Substitutions in a nanobody against a PadR family regulator

The target, a PadR family transcriptional regulator from Lysinibacillus alkalisoli: MYDMFMDNNNEKWLNQLKKGMLELSVLLILKKGDSYGYEIVKTMNQLEAFTISQAAIYPVLKRLLTAQYITSYWVEVENNPARKYYKITEEGISLLTQRMVDYESLYTAIQFLDKEL

The starting nanobody: QVQLVESGGGLVQTGDSLRLSCAASGRTDSIFVMGWFRQAPGKERELVAAIEVSDGSTYYADFAKGRFTISRDNAKNMLYLRMSSLKPEDTAVYYCAAEAVEIKSGRLVSEQYWGQGTQVTVSS

Predicted structure:
Amino acid sequence: MYDMFMDNNNEKWLNQLKKGMLELSVLLILKKGDSYGYEIVKTMNQLEAFTISQAAIYPVLKRLLTAQYITSYWVEVENNPARKYYKITEEGISLLTQRMVDYESLYTAIQFLDKEL
Amino acid sequence: QVQLVESGGGLVQTGDSLRLSCAASGRTDSIFVMGWFRQAPGKERELVAAIEVSDGSTYYADFAKGRFTISRDNAKNMLYLRMSSLKPEDTAVYYCAAEAVEIKSGRLVSEQYWGQGTQVTVSS
């Protein structure tokens, strides 16, 4: 019971951290090139820190679309069904840049507390 | 592997409606898009419609807009094509198709799957 409770609390903390990073990670992937949704999921899951489901990523894509940080378009692929690609916008690049600054600032502050105390 | 089996084709008359079905089985959890293609005699296979599995958004070829509707039942892994206001030029073999993404040797590799097709014949 106690060990299961402690494991659940650790998992909740890590999941909250990952949640805050999902938007940033999606934008980073799309900055490198347009991608379709399942490609984004598979790319994230190659990273040990980001083992996540389709169910977690698509709400992020929907929020980013609604806020116009990304757009989408269909591409007909020869001998395949069409693919829905996502593309980062100029507004999305600005958001990404700010989020990277924010992340670096928070990480630096944590390091200061660790080292100076 | 993924297996796709179409059904619901047949002979109909101009102006009729018809619903095609496609049952997907096997390793369906990596399918990200499904679609319908058609091939008339002597013509190249052409996209009719596609649907994104996770969010249900759809894409239609120009000839299908307003007449055809693609839909999917996620729980049953069923894909549908409702065709209305059918014309003789819609006569074709209709194929269900799916694309899945897998990781092979650390790389993303897409795989495509096709059904064997169902004949739709529209008489005047």

The target's site spans a helical face (Tyr38, Val41, Lys42, Asn45, Gln54, Ala55, Tyr58), strands (Trp74, Arg83, Lys84, Tyr86) and the loop between those strands, including Glu76 and Asn79 to Ala82. Nanobody numbering is sequential rather than by an antibody scheme. All structures and binding outcomes here come from computation, and none is measured. Each mutant is built on the baseline, the best design so far, and compared with it.

1. Problem: What does Gly35Glu/Tyr59Arg, in binding loops CDR1 and CDR2, do? Solution: The pair is predicted to destabilize the complex severely, leaving no reliable pose. Gly35 only grazes the target's Pro81, while Tyr59 lies against its Trp74, Glu76 and Ala82 and hydrogen-bonds to Glu76. Crowding at 35 or losing the ring at 59 could be responsible.

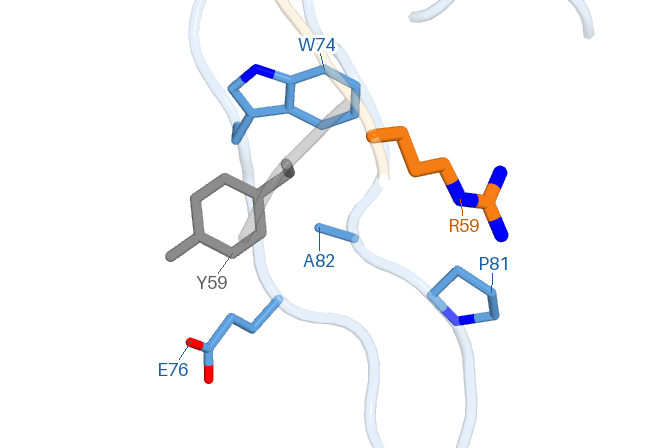
Tyr59Arg near the target's Trp74, Glu76, Pro81 and Ala82, with the old side chain gray, the new one orange and target residues blue. These views use one predicted model apiece and draw its polar contacts as dashes; the text goes by what most predictions agree on, which may be fewer bonds.

2. Problem: How does Tyr59Phe/Glu99Ile, in CDR2 and CDR3, fare? Solution: Predicted binding is much weaker, with no dependable placement. Phenylalanine lacks the hydroxyl available to the target's Glu76, and isoleucine cannot replace Glu99's salt bridge to its Arg83. The two losses cannot be separated.

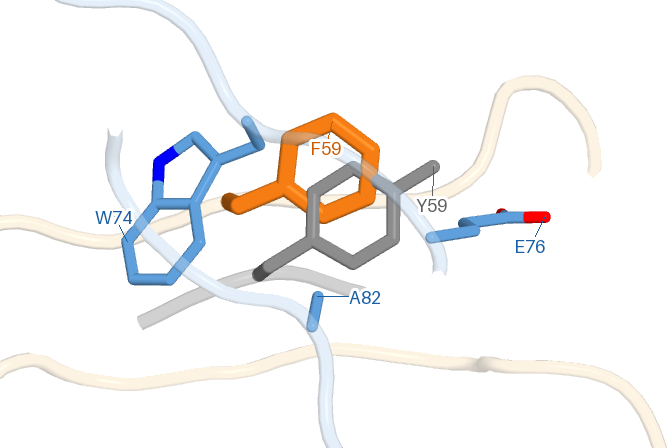
Tyr59Phe beside the target's Trp74, Glu76 and Ala82.

3. Problem: What follows from Phe32Glu in CDR1? Solution: Computed binding goes down sharply, and the pose becomes uncertain. Phe32 rests against the target's Tyr38, and a charged carboxylate is probably a poor replacement for that ring.

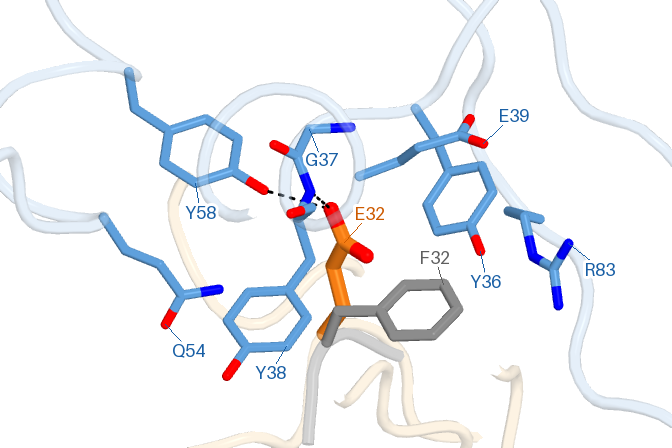
Phe32Glu with the target's Tyr36, Tyr38, Glu39 and Arg83.

4. Problem: What is the effect of Ala50Tyr in CDR2? Solution: The modelled interface deteriorates so far that no credible pose remains. Ala50 already touches the target's Trp74 with just a methyl group, so a ring likely has no room.

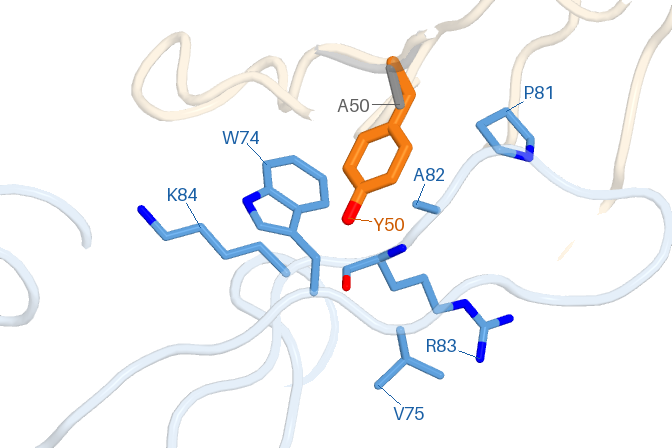
Ala50Tyr overlaid on the baseline pose, by the target's Trp74, Pro81 and Ala82.

5. Problem: How does Ser54Tyr/Ser110Lys, in CDR2 and CDR3, compare? Solution: Predicted affinity is higher, and this mutant becomes the baseline. Ser54 reaches only the target's Tyr58, whereas the new ring also covers its Gln54 and Ala55. Position 110, previously without a stable partner, now lies against the target's Tyr38 and makes a backbone hydrogen bond to it, despite bringing positive charge near Arg83. The binder's Leu47 also gains contact with Ala82, and its Gln112 with the backbone of Asn79. Either substitution may contribute.

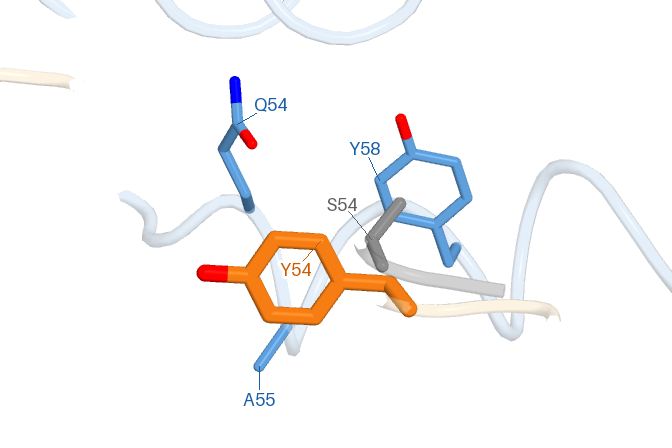
Ser54Tyr with the target's Gln54, Ala55 and Tyr58.

6. Problem: What does Ser57Asp do in CDR2? Solution: Predicted binding is about the same, so serine stays. Its hydrogen bond to the target's Lys84 becomes a salt bridge, and aspartate also hydrogen-bonds to Trp74. The cost of stripping water from a carboxylate may cancel these gains.

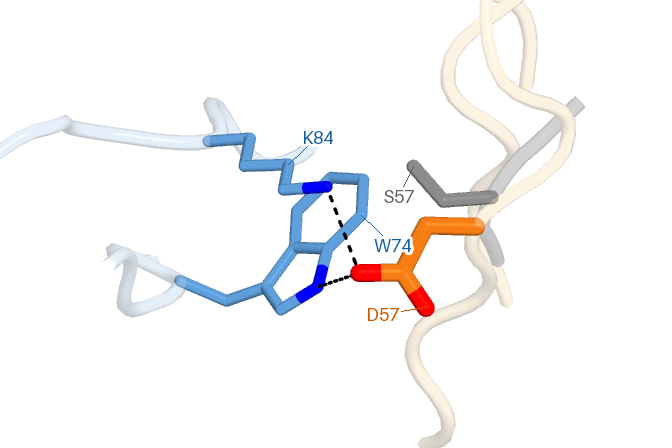
Ser57Asp beside the target's Trp74 and Lys84.

7. Problem: What comes of Glu99Leu/Gln112His in CDR3? Solution: Computed binding falls steeply, without a trustworthy pose. Leucine gives up the salt bridge to the target's Arg83, and histidine may not reproduce Gln112's hydrogen bonds to Asn80 and the Asn79 backbone. Neither can be blamed alone.

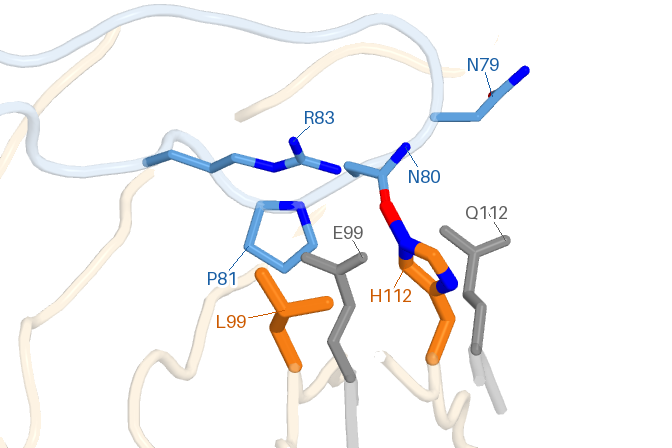
Glu99Leu/Gln112His with the target's Asn79, Asn80, Pro81 and Arg83.

8. Problem: How does Tyr59Leu fare by itself? Solution: Predicted affinity is far lower, and the nanobody has no settled placement. Leucine is hydrophobic but offers neither a flat ring for the target's Trp74 nor a hydroxyl for Glu76, which suggests that greasy bulk is insufficient.

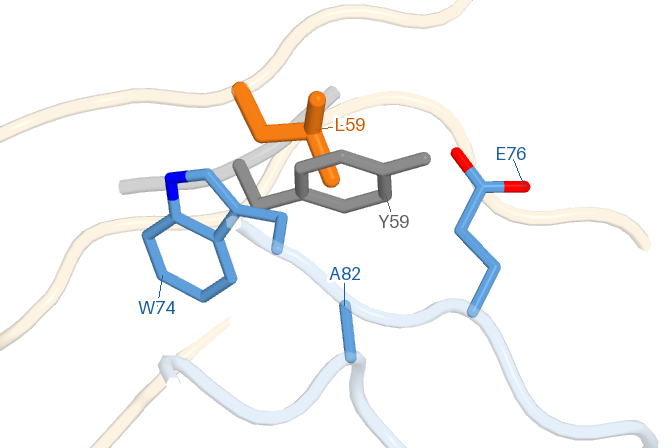
Tyr59Leu by the target's Trp74, Glu76 and Ala82.

9. Problem: What happens with Leu108Val in CDR3? Solution: Predicted binding is weaker. Leucine touches the target's Asn45, while valine touches Tyr38 and Lys42 as well. The contacts do not explain the decline, and touching more residues need not mean fitting better.

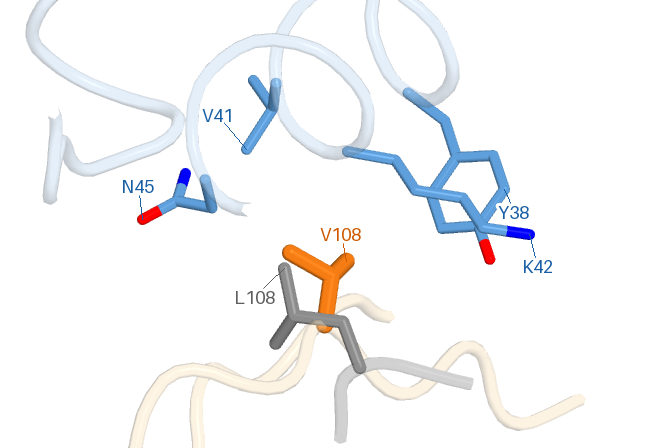
Leu108Val with the target's Tyr38, Val41, Lys42 and Asn45.

10. Problem: What happens with Leu108Tyr? Solution: The substitution is predicted to stabilize the complex and joins the baseline. Tyrosine keeps the contact with the target's Asn45, adds Lys42 and makes a backbone hydrogen bond to Tyr38. Since valine also reaches Lys42, the broad ring or the hydrogen bond is the likelier cause.

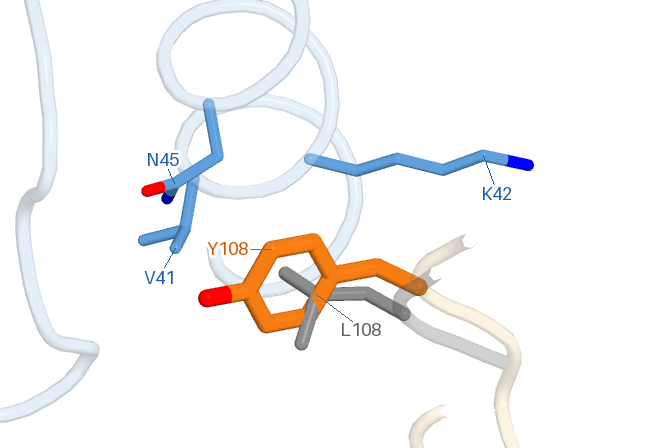
Leu108Tyr with the target's Val41, Lys42 and Asn45.

11. Problem: What is the effect of Thr58Arg in CDR2? Solution: Computed binding is essentially unchanged, and threonine remains. Both residues merely brush the target's Trp74, so this side chain probably contributes little.

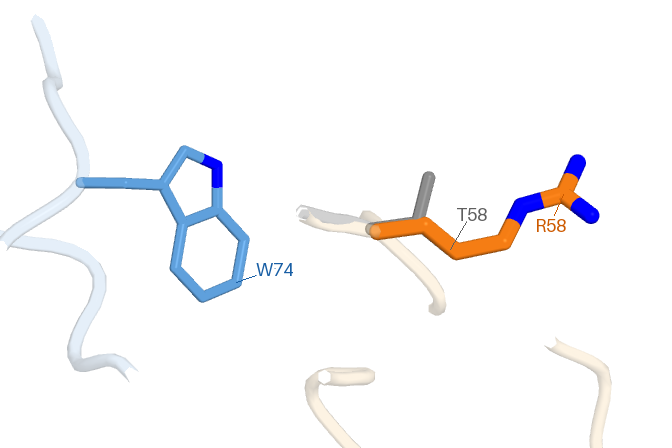
Thr58Arg near the target's Trp74.

12. Problem: How does Ser57Arg/Glu99Trp compare? Solution: The modelled interface deteriorates greatly, with no convincing pose. Arginine puts positive charge where serine hydrogen-bonds to the target's Lys84, and tryptophan replaces the partner of its Arg83 with neutral bulk. Every mutant lacking Glu99 fares poorly, though each carries another substitution too.

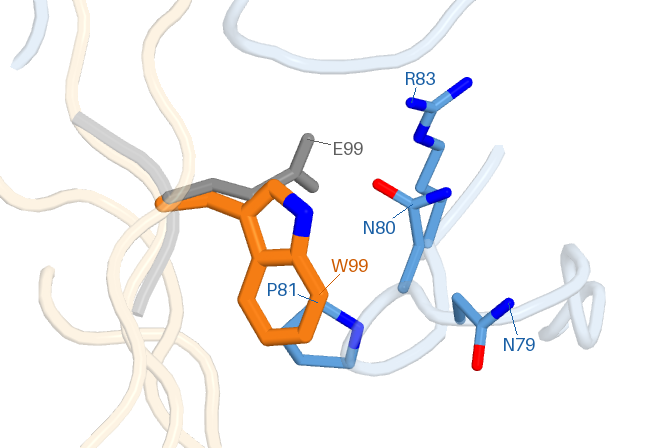
Glu99Trp overlaid on the baseline pose, by the target's Asn79, Asn80, Pro81 and Arg83.

13. Problem: What does Tyr54Leu do? Solution: Predicted affinity is much lower. Leucine still meets the target's Gln54 and Tyr58 but loses Ala55. With nothing else changed, this supports a role for tyrosine, whose ring probably covers the helix more fully.

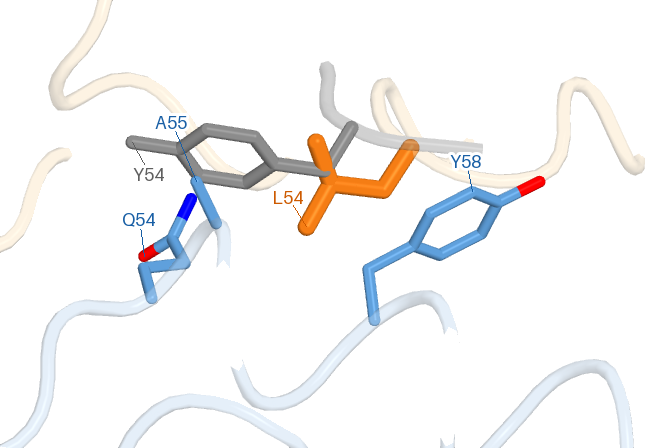
Tyr54Leu with the target's Gln54, Ala55 and Tyr58.

14. Problem: What follows from Val109Thr in CDR3? Solution: Computed binding goes up, and threonine is carried forward. Both side chains only skim the target's Tyr38, so the contacts offer no explanation. A polar group of similar shape may suit the loop better.

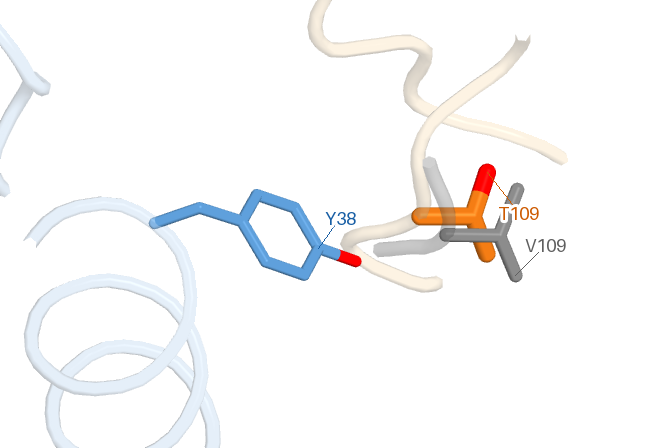
Val109Thr near the target's Tyr38.

15. Problem: How does Asp55Glu/Lys110Thr, in CDR2 and CDR3, fare? Solution: Predicted binding is far weaker. Glutamate keeps the salt bridge to the target's Lys84, touches Tyr58 and hydrogen-bonds to Tyr86. Threonine removes the like charge near Arg83 but loses the backbone hydrogen bond to Tyr38. Although some contacts appear elsewhere, the binder's Phe37 parts from Asn79, and its Leu47 and Ala50 from Ala82. Either substitution could be shifting the fit.

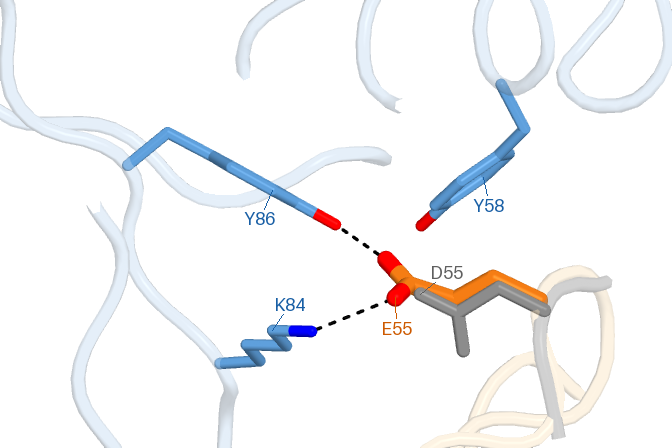
Asp55Glu with the target's Tyr58, Lys84 and Tyr86.

16. Problem: What comes of Tyr59Ile? Solution: It is predicted to destabilize the complex strongly. Isoleucine retains the target's Trp74 but loses Glu76 and Ala82. The binder's Trp114 gains Asn79, yet its Phe37, Leu47 and Ala50 all lose contacts with that target loop. Together with the leucine result, this suggests that tyrosine helps seat the whole loop.

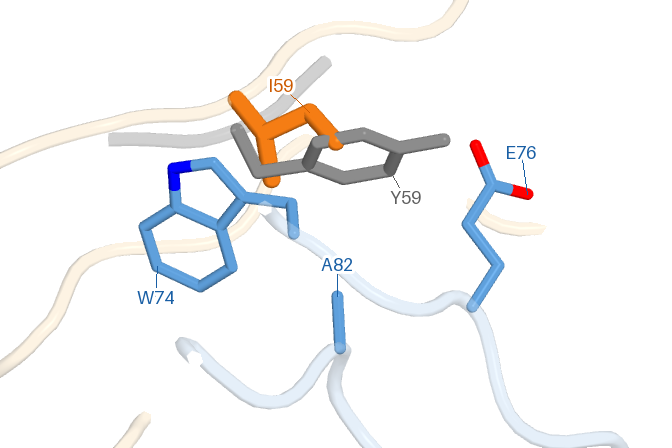
Tyr59Ile by the target's Trp74, Glu76 and Ala82.

The best design is mutant 14, Ser54Tyr/Leu108Tyr/Val109Thr/Ser110Lys, with a confidently modelled interface and far stronger predicted binding than the start.

Its sequence: QVQLVESGGGLVQTGDSLRLSCAASGRTDSIFVMGWFRQAPGKERELVAAIEVYDGSTYYADFAKGRFTISRDNAKNMLYLRMSSLKPEDTAVYYCAAEAVEIKSGRYTKEQYWGQGTQVTVSS

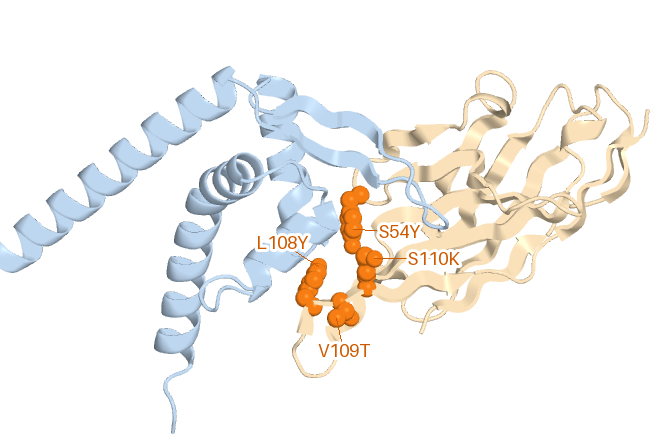
The final complex, with the target pale blue, the binder pale orange and side chains that differ from the start as orange spheres.

Against this target, the predictions favor aromatic side chains at several binder positions: Phe32 against Tyr38, Tyr54 over Gln54, Ala55 and Tyr58, Tyr108 along the helix from Tyr38 to Asn45, and Tyr59 across Trp74, Glu76 and Ala82. They also favor a small residue at 50 and threonine at 109. The best model pairs the binder's Asp55 and Glu99 with the target's Lys84 and Arg83, and hydrogen-bonds its Lys110 to Tyr38 and Gln112 to Asn79 and Asn80, although these binder positions are only ever changed alongside others. Aspartate at 57 and arginine at 58 are tolerated without benefit. The predictions argue against aliphatic replacements for these tyrosines, an acid at 32, bulk at 50 and, less certainly, removing the acid at 99.